The target was molybdopterin converting factor subunit 1 from Oceanospirillales.

Target sequence: MKVIFFAALKEQLATAELELTTEQASSIDSVAQLKHYLIGQNPAWQPHLDKPNILCAVNQTIVNNPEHSLKYGDEVAFFPPVTGG

Starting antibody Fv, with heavy (HC) and light (LC) chains each numbered sequentially: VH: DVQLQESGPSLVKPSQTLSLTCSVTGDSITSGSNSWIRKFPGNRLEYMGFVKEEELKFYNPSLKSRISITRDTSKNQYYLDLNSVTTEDTATYYCANGADKYWGQGTLVTVSA VL: DIVLTQSPATLSVTPGNSVSLSCRASQSVGANLHWYQQKSHESPRLLIKYNSFLESGIPSRFSGSGSGTDFTLSINSVETEDFGMYFCQQSNELPLTFGGGTKLEIK

Folding the sequences together gives this model.
Amino acid sequence: MKVIFFAALKEQLATAELELTTEQASSIDSVAQLKHYLIGQNPAWQPHLDKPNILCAVNQTIVNNPEHSLKYGDEVAFFPPVTGG
Amino acid sequence: DVQLQESGPSLVKPSQTLSLTCSVTGDSITSGSNSWIRKFPGNRLEYMGFVKEEELKFYNPSLKSRISITRDTSKNQYYLDLNSVTTEDTATYYCANGADKYWGQGTLVTVSA
Amino acid sequence: DIVLTQSPATLSVTPGNSVSLSCRASQSVGANLHWYQQKSHESPRLLIKYNSFLESGIPSRFSGSGSGTDFTLSINSVETEDFGMYFCQQSNELPLTFGGGTKLEIK
């Protein structure tokens, strides 16, 4: 599972991307569970990643439901909202 | 809401195959992991295994090659087969989904002659 | 396999008092430690995942702390509905394993 951080979030986390092994992702079935896993590994990420305005895309499709399902091969992106659309 | 229900025999003879069904409503079984967990007398829990995605499977090595977890996406059901059972396989069997967020009620299976 | 050792095996408490339940791992599991409650004649119920994240619908009197090998489930002001078994479970490596459980009972 590949996780990507864009824009200001990438800089705030000092991380552009992560790749989770199947073993690391074995207990991650949803976007919410992925976010909790990531914050669990890096508690300093919580104030940046756990904001209500952080957007999520799964395989290049924006998802709104934190219970949205994830598969091992998915690409999941987190990013702040874009202003001036 | 996601709901799970185990079904199958409550009594199985030694050397037979224990076969259980988990019926899932409220979500597709293809959207998450499909697992079996059992609780022995004395409150010991054992994670038996799971299936996620098409054929990605994990089985607890303690069960060796006796275990098989399969699924039928058209029925939204998944199954446990445990071969060559002994009285030590007597336990309450649970199915779980969503990385063990949702659990069935459990079914007691007794292995006895 | 990662062995999770829960202590005490049984904990007697008067409702209204606070308790702490221990889970110790045989090797580091990072934050990949989860807590379940199982009441008599019920299925296990997920309380906390990844050490500190309270599941939806779980009362705020439950909290998790620790990291690595030493973890604690805290229950502030135990209510009568909290009596039952508590299990920890790790997801750091396969096979996934549970602790032996702590029975919380009325004193």

All structures and binding changes described here came from computation, and none was measured in the lab.

With HC Lys52→Val and HC Glu53→Lys included, the binder was predicted to fall far short of the baseline, at this point the starting design. In CDR-H2, Lys52 had formed a salt bridge with target Asp29 and a hydrogen bond to the Ile28 backbone, while Glu53 lay against target Lys71 and Tyr72 and bonded to the latter's backbone. The mutant could not be placed reliably on the target. Valine cannot make those polar contacts, and the new lysine may have been repelled by Lys71.

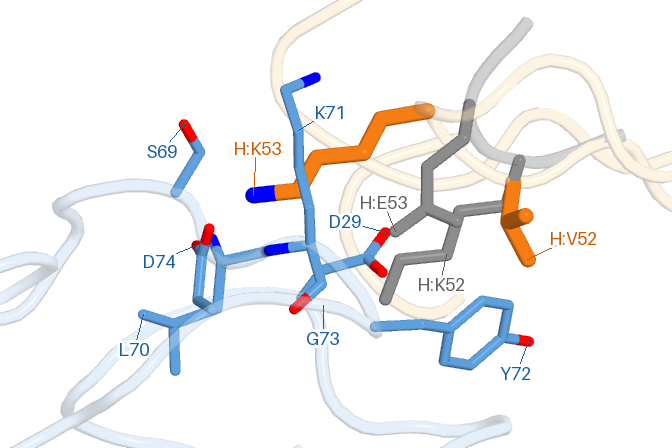
HC Lys52→Val and Glu53→Lys overlaid on the earlier pose near target Asp29, Lys71 and Tyr72, with old side chains gray, new ones orange and target residues blue. These views use one predicted model apiece and draw its polar contacts as dashes; only those that persist from model to model count as bonds in the text.

A mutant with HC Ala99→Gly and LC Leu94→Met was built from the baseline and modelled as a much weaker binder. Ala99 in CDR-H3 had rested on target Ser27 and Asp29, its backbone bonding to Asp29. Leu94 in CDR-L3 had met target Glu23 through both packing and a backbone hydrogen bond. No dependable pose emerged. Both replacements are more flexible and might have loosened these contacts, but their effects could not be separated.

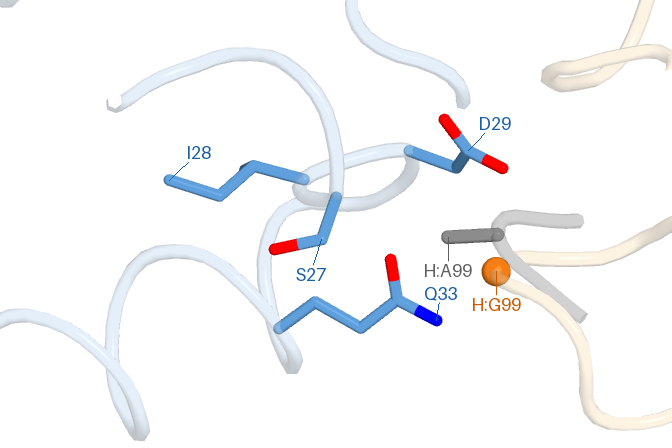
HC Ala99→Gly beside target Ser27, Ile28, Asp29 and Gln33.

The HC Gly32→Arg, LC Phe53→Asp mutant was expected to bind far less avidly than the baseline. Gly32 in CDR-H1 had only grazed target Asp29, whereas Phe53 in CDR-L2 had covered target His36 and Ile39 on a helix. The mutant's position was uncertain. Burying a carboxylate in place of the ring would probably be costly, and arginine may not have fitted where glycine sat.

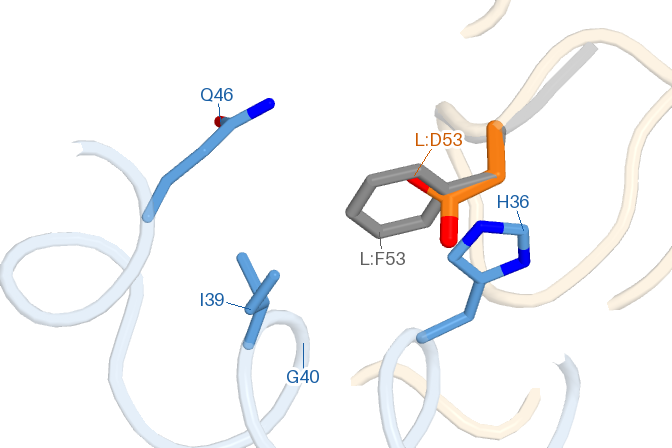
LC Phe53→Asp overlaid on the earlier pose near target His36 and Ile39.

The binder bearing HC Glu53→Arg was predicted to engage the target much less tightly than the baseline did. This mutation alone left no trustworthy model of the complex. It replaced the acid beside target Lys71 and Tyr72 with a long, positive side chain, so repulsion from Lys71 was a plausible cause, as with the earlier lysine.

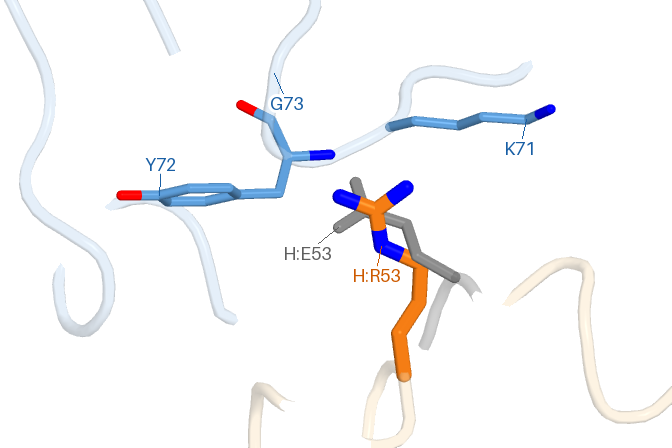
HC Glu53→Arg beside target Lys71, Tyr72 and Gly73.

For HC Glu53→Gln with LC Tyr50→Asn, the prediction was a large regression from the baseline. Tyr50 in CDR-L2 had stacked against target His36 and Tyr37 and hydrogen-bonded to the Ser27 backbone. The mutant found no settled placement. Asparagine lacks the ring's reach and surface, while glutamine kept the shape of Glu53 but dropped its charge near target Lys71. Either loss could have mattered.

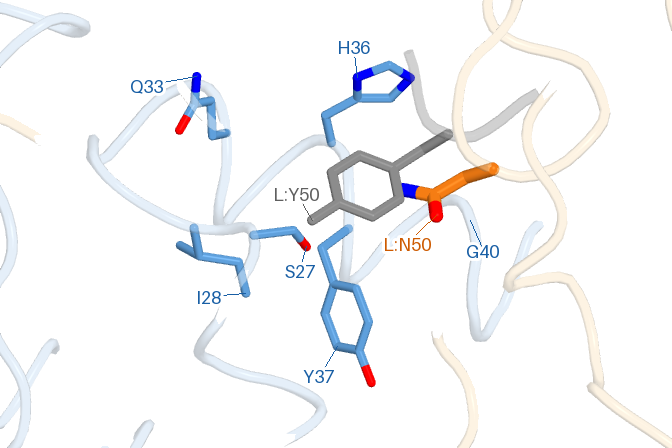
LC Tyr50→Asn beside target Ser27, His36 and Tyr37.

As long as it carried LC Phe53→Lys and LC Glu93→Gly, the binder was expected to underperform the baseline badly. Its binding mode was unresolved. Lysine is a poor substitute for a flat ring against target His36 and Ile39, which suggested lost packing. Glu93 had made only marginal contact with target Glu23, although glycine could have loosened CDR-L3 next to LC Leu94.

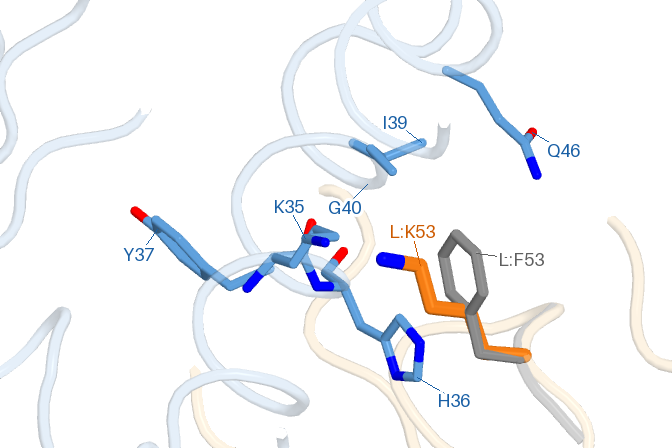
LC Phe53→Lys overlaid on the earlier pose near target His36 and Ile39.

The HC Gly32→Ser, LC Phe53→Tyr mutant proved much the weaker binder in the prediction, with no reliable pose. Both changes were modest, and the old contacts did not explain so large a loss. The added hydroxyl may have been unwelcome near target His36 and Ile39, or the CDR-H1 backbone beside target Asp29 may have needed glycine.

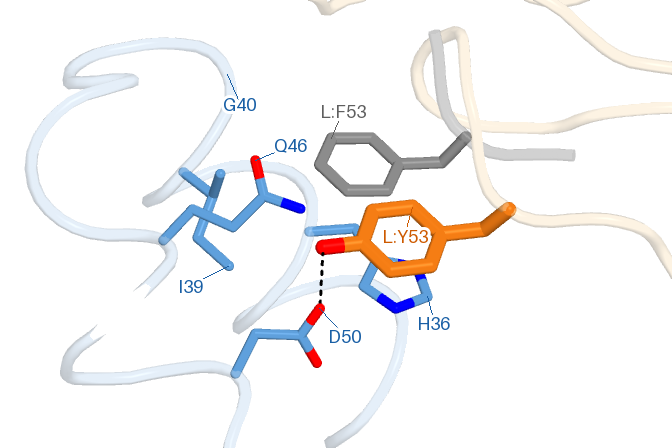
LC Phe53→Tyr beside target His36, Ile39 and Gln46.

Combining HC Ser33→Asp with HC Ala99→Gly gave a mutant predicted to bind far less avidly than the baseline. Ser33 in CDR-H1 had hydrogen-bonded to target Asp29 through both its side chain and its backbone. The new complex could not be modelled with confidence. Aspartate probably set like charges against each other, while glycine removed the methyl group that had rested on target Ser27 and Asp29.

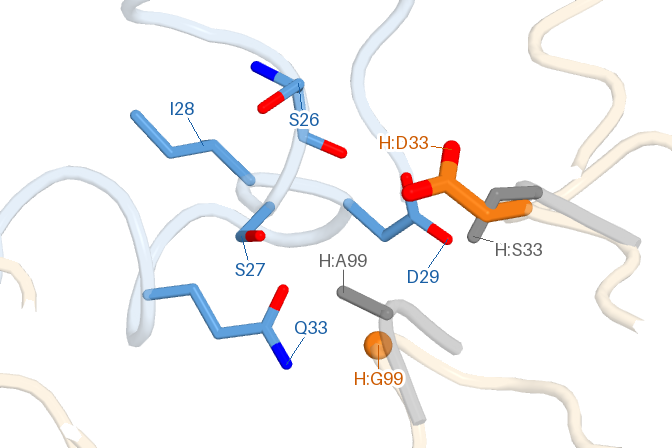
HC Ser33→Asp and Ala99→Gly overlaid on the earlier pose near target Ser27 and Asp29.

The binder bearing LC Ala31→Ser and LC Tyr50→Asp had a much looser computed hold on the target than the baseline. Ala31 in CDR-L1 had nestled against target Gly40, and serine made that spot more polar. No clear pose remained to inspect. As with asparagine, a short side chain at LC 50 probably forfeited the aromatic packing on target His36 and Tyr37, though neither replacement was tested alone.

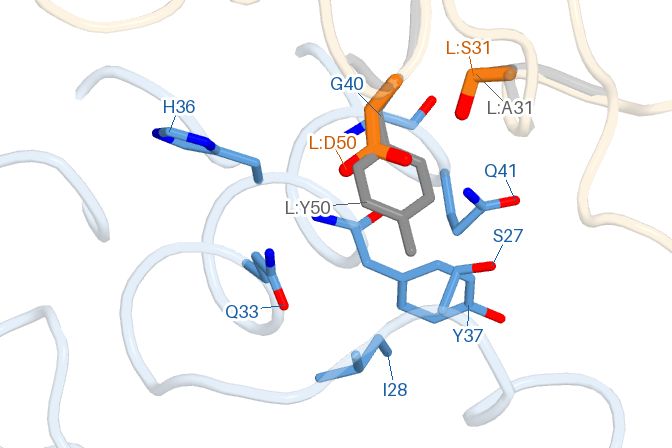
LC Ala31→Ser and Tyr50→Asp overlaid on the earlier pose near target His36, Tyr37 and Gly40.

HC Ala99→Leu together with LC Leu94→Lys marked a steep predicted regression from the baseline, and the mutant's placement was doubtful. Leucine may have been too bulky for the space alanine filled against target Ser27 and Asp29. Lysine could in principle have paired with target Glu23, but any such benefit did not rescue the combination.

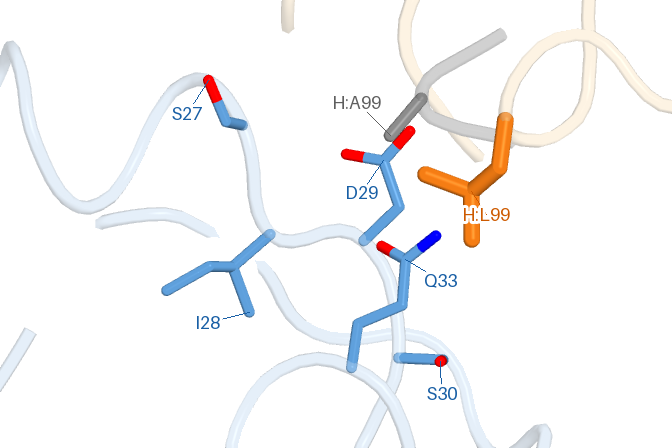
HC Ala99→Leu beside target Ser27, Asp29 and Gln33.

With LC Ser91→Lys and LC Leu94→Ile in CDR-L3, the binder was predicted to underperform the baseline plainly. Ser91 had lightly touched target Glu23, Ser26 and Ser27, and the lysine now pressed on Ser27. Isoleucine still lay against Glu23 but lacked leucine's backbone hydrogen bond. Elsewhere, contacts vanished between HC Ala99 and target Ser27, LC Asn32 and target Gln41, and LC Lys49 and target Gln33. That spread suggested a shifted fit, perhaps forced by the longer lysine.

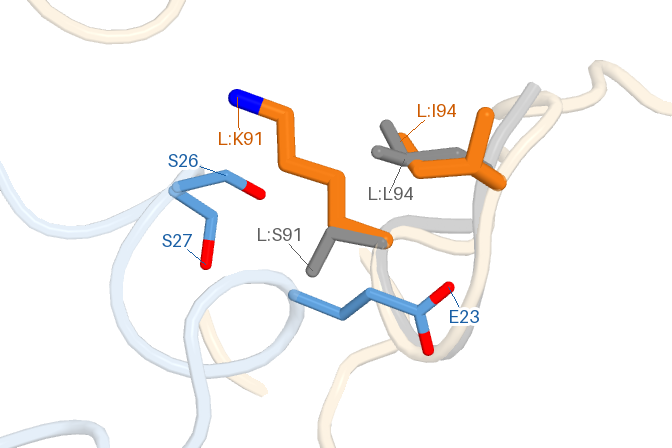
LC Ser91→Lys and Leu94→Ile beside target Glu23, Ser26 and Ser27.

The HC Ala99→Glu mutant was built from the baseline and came out as a far weaker binder in the model, without a credible pose. Glutamate brought bulk and negative charge to a position directly against target Asp29. Together with the glycine and leucine mutants, this suggested a snug site suited to a methyl group, although only glutamate was tested alone.

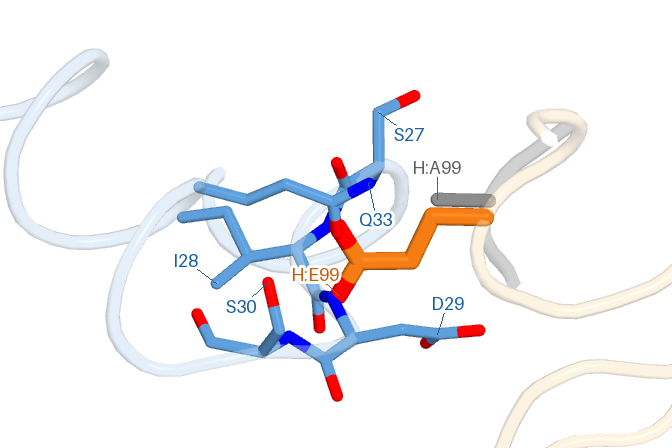
HC Ala99→Glu overlaid on the earlier pose near target Ser27 and Asp29.

The LC Asn32→Tyr mutant was expected to bind much less avidly than the baseline. Asn32 in CDR-L1 had hydrogen-bonded to target Gln41, and the mutant could not be positioned with any certainty. The larger ring probably could not reproduce the compact amide's bond and may have crowded the target helix.

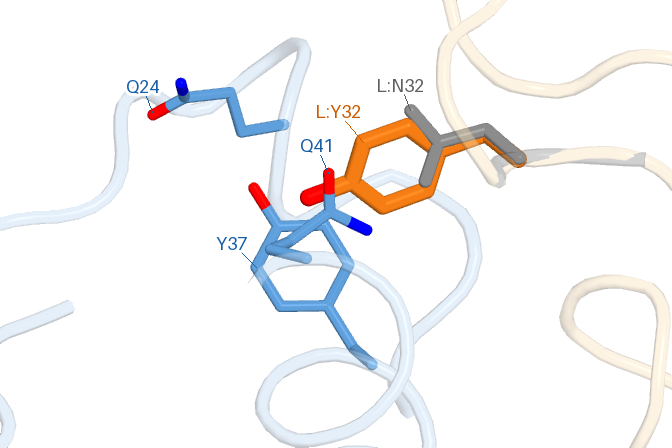
LC Asn32→Tyr overlaid on the earlier pose near target Tyr37 and Gln41.

The binder bearing HC Glu53→Asp was predicted to engage the target more tightly than the baseline did, and became the new baseline. Aspartate only brushed target Lys71 and Tyr72, where glutamate had packed and hydrogen-bonded. However, HC Lys52 now lay against Lys71, and the framework residue LC Lys49 gained a hydrogen bond to the target Ser27 backbone. Unlike lysine, arginine or glutamine, aspartate kept the negative charge, and its shorter length may have let the surrounding residues settle closer.

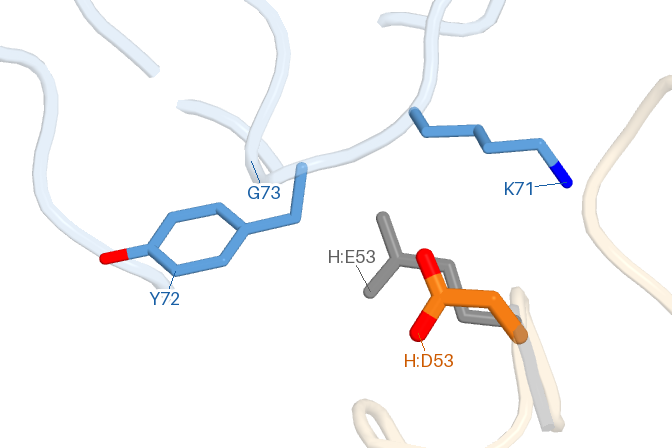
HC Glu53→Asp beside target Lys71, Tyr72 and Gly73.

For LC Ser91→Gly, the prediction was a clear regression from the new baseline. Serine's light touches on target Glu23, Ser26 and Ser27 disappeared, as did the hydrogen bonds from LC Asn32 to target Gln41 and LC Lys49 to the Ser27 backbone. Since the lysine mutant had also lost the Gln41 bond, serine seemed to be the size that kept neighbouring residues in position.

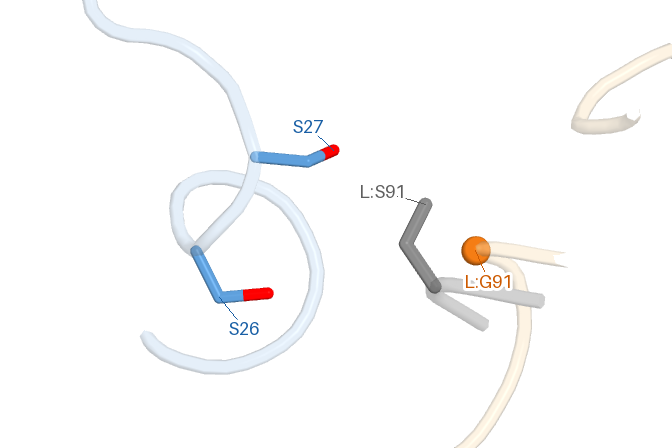
LC Ser91→Gly beside target Ser26 and Ser27.

With HC Gly98→Asp in CDR-H3, the binder was expected to trail the baseline by a wide margin. The backbone hydrogen bond to target Gln33 survived, but the new carboxylate sat close to target Asp29 and Glu67. HC Lys52 lost a bond to the target Leu70 backbone, and LC Lys49 lost its packing and bond at target Ser27. Repulsion from the acidic patch probably disturbed the wider interface.

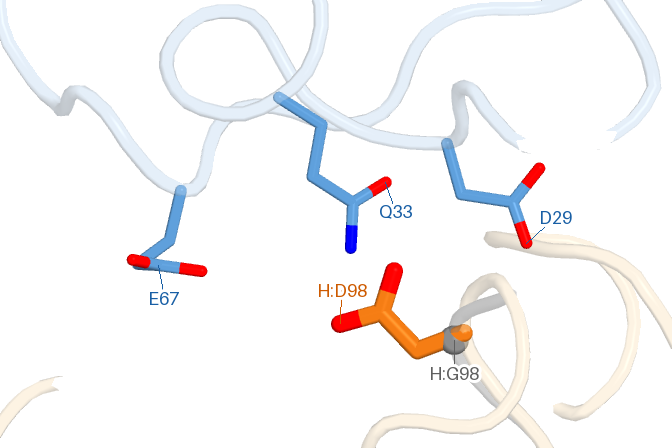
HC Gly98→Asp beside target Asp29, Gln33 and Glu67.

A mutant with HC Ser33→Thr and HC Phe58→Asp was built from the baseline and modelled as the stronger binder, so both mutations were carried forward. Threonine preserved serine's side-chain and backbone hydrogen bonds to target Asp29, and its methyl group may have steadied the hydroxyl. Position 58 in CDR-H2 made no lasting target contact before or after. The contacts therefore did not account for the gain or show which mutation supplied it.

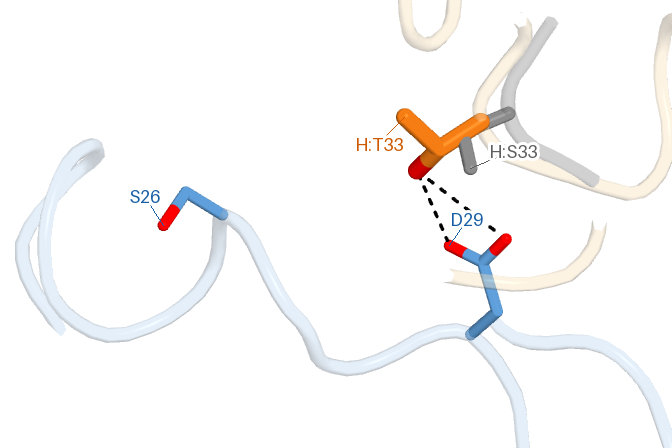
HC Ser33→Thr beside target Ser26 and Asp29.

The LC Gly30→Glu, LC Glu93→Lys mutant was predicted to bind more avidly than that baseline, and replaced it. Glu30 in CDR-L1 just reached target Gln41, where glycine had made no steady contact. Lys93, like the glutamate before it, only skimmed target Glu23, and HC Asp53 lost some packing it had shown on target Lys71. Reversing the charge near Glu23 may have relieved repulsion, but no salt bridge appeared and neither mutation was isolated.

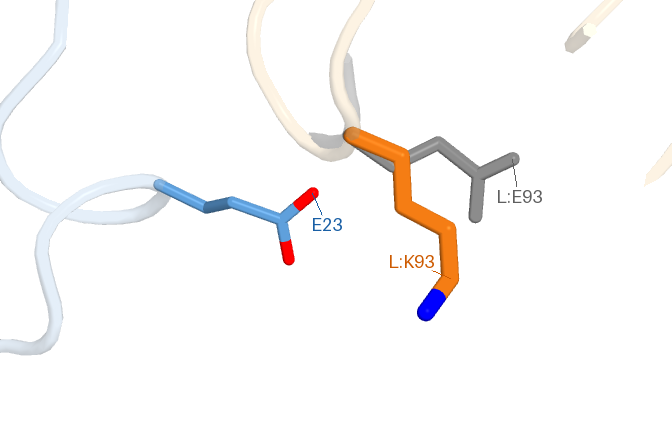
LC Glu93→Lys beside target Glu23.

This was the best design overall, with a confidently modelled interface and far better predicted binding than the start. It carried HC Ser33→Thr, Glu53→Asp and Phe58→Asp, and LC Gly30→Glu and Glu93→Lys.

Final sequence: VH: DVQLQESGPSLVKPSQTLSLTCSVTGDSITSGTNSWIRKFPGNRLEYMGFVKDEELKDYNPSLKSRISITRDTSKNQYYLDLNSVTTEDTATYYCANGADKYWGQGTLVTVSA VL: DIVLTQSPATLSVTPGNSVSLSCRASQSVEANLHWYQQKSHESPRLLIKYNSFLESGIPSRFSGSGSGTDFTLSINSVETEDFGMYFCQQSNKLPLTFGGGTKLEIK

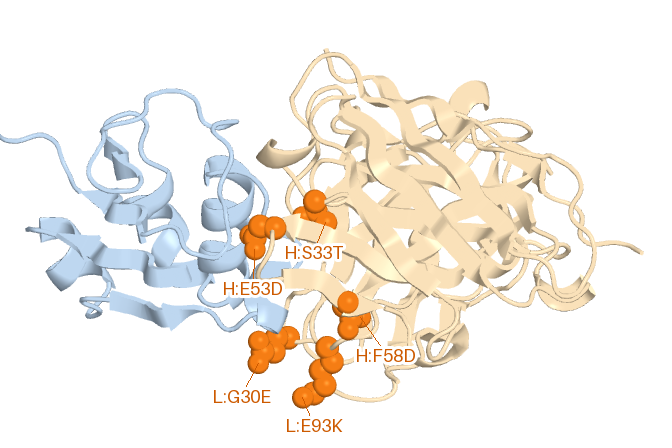
The whole final complex, with the target pale blue, the binder pale orange and side chains that differ from the start as orange spheres.

The predictions favored a binder that surrounded target Asp29 with hydrogen-bond donors and positive charge: a small hydroxyl side chain at HC 33, lysine at HC 52 and the backbone of a compact alanine at HC 99. Nearby, HC Gly98 bonded to target Gln33 and HC Lys101 paired with target Glu67. Beside target Lys71 and Tyr72, they favored a short acid at HC 53, and in the final model Asp53 bonded to the Tyr72 backbone. HC Phe50 added packing on target Ser26, and HC Leu56 on target Thr22 and Tyr72.

Along the target helix from Gln33 to Gln41, the favored residues were aromatic Tyr50 and Phe53, small Ala31 and hydrogen-bonding Asn32, all on the LC, with LC Lys49 reaching target Ser27 and Gln33. In CDR-L3, the predictions favored serine at 91 and leucine at 94 against target Glu23, with a less certain preference for lysine at 93.

They most clearly disfavored acids at HC 98 or 99, arginine at HC 53, a bulky ring at LC 32 and glycine at LC 91. Replacing HC Gly32, HC Lys52 or either LC aromatic also looked risky, although that evidence came only from paired mutations.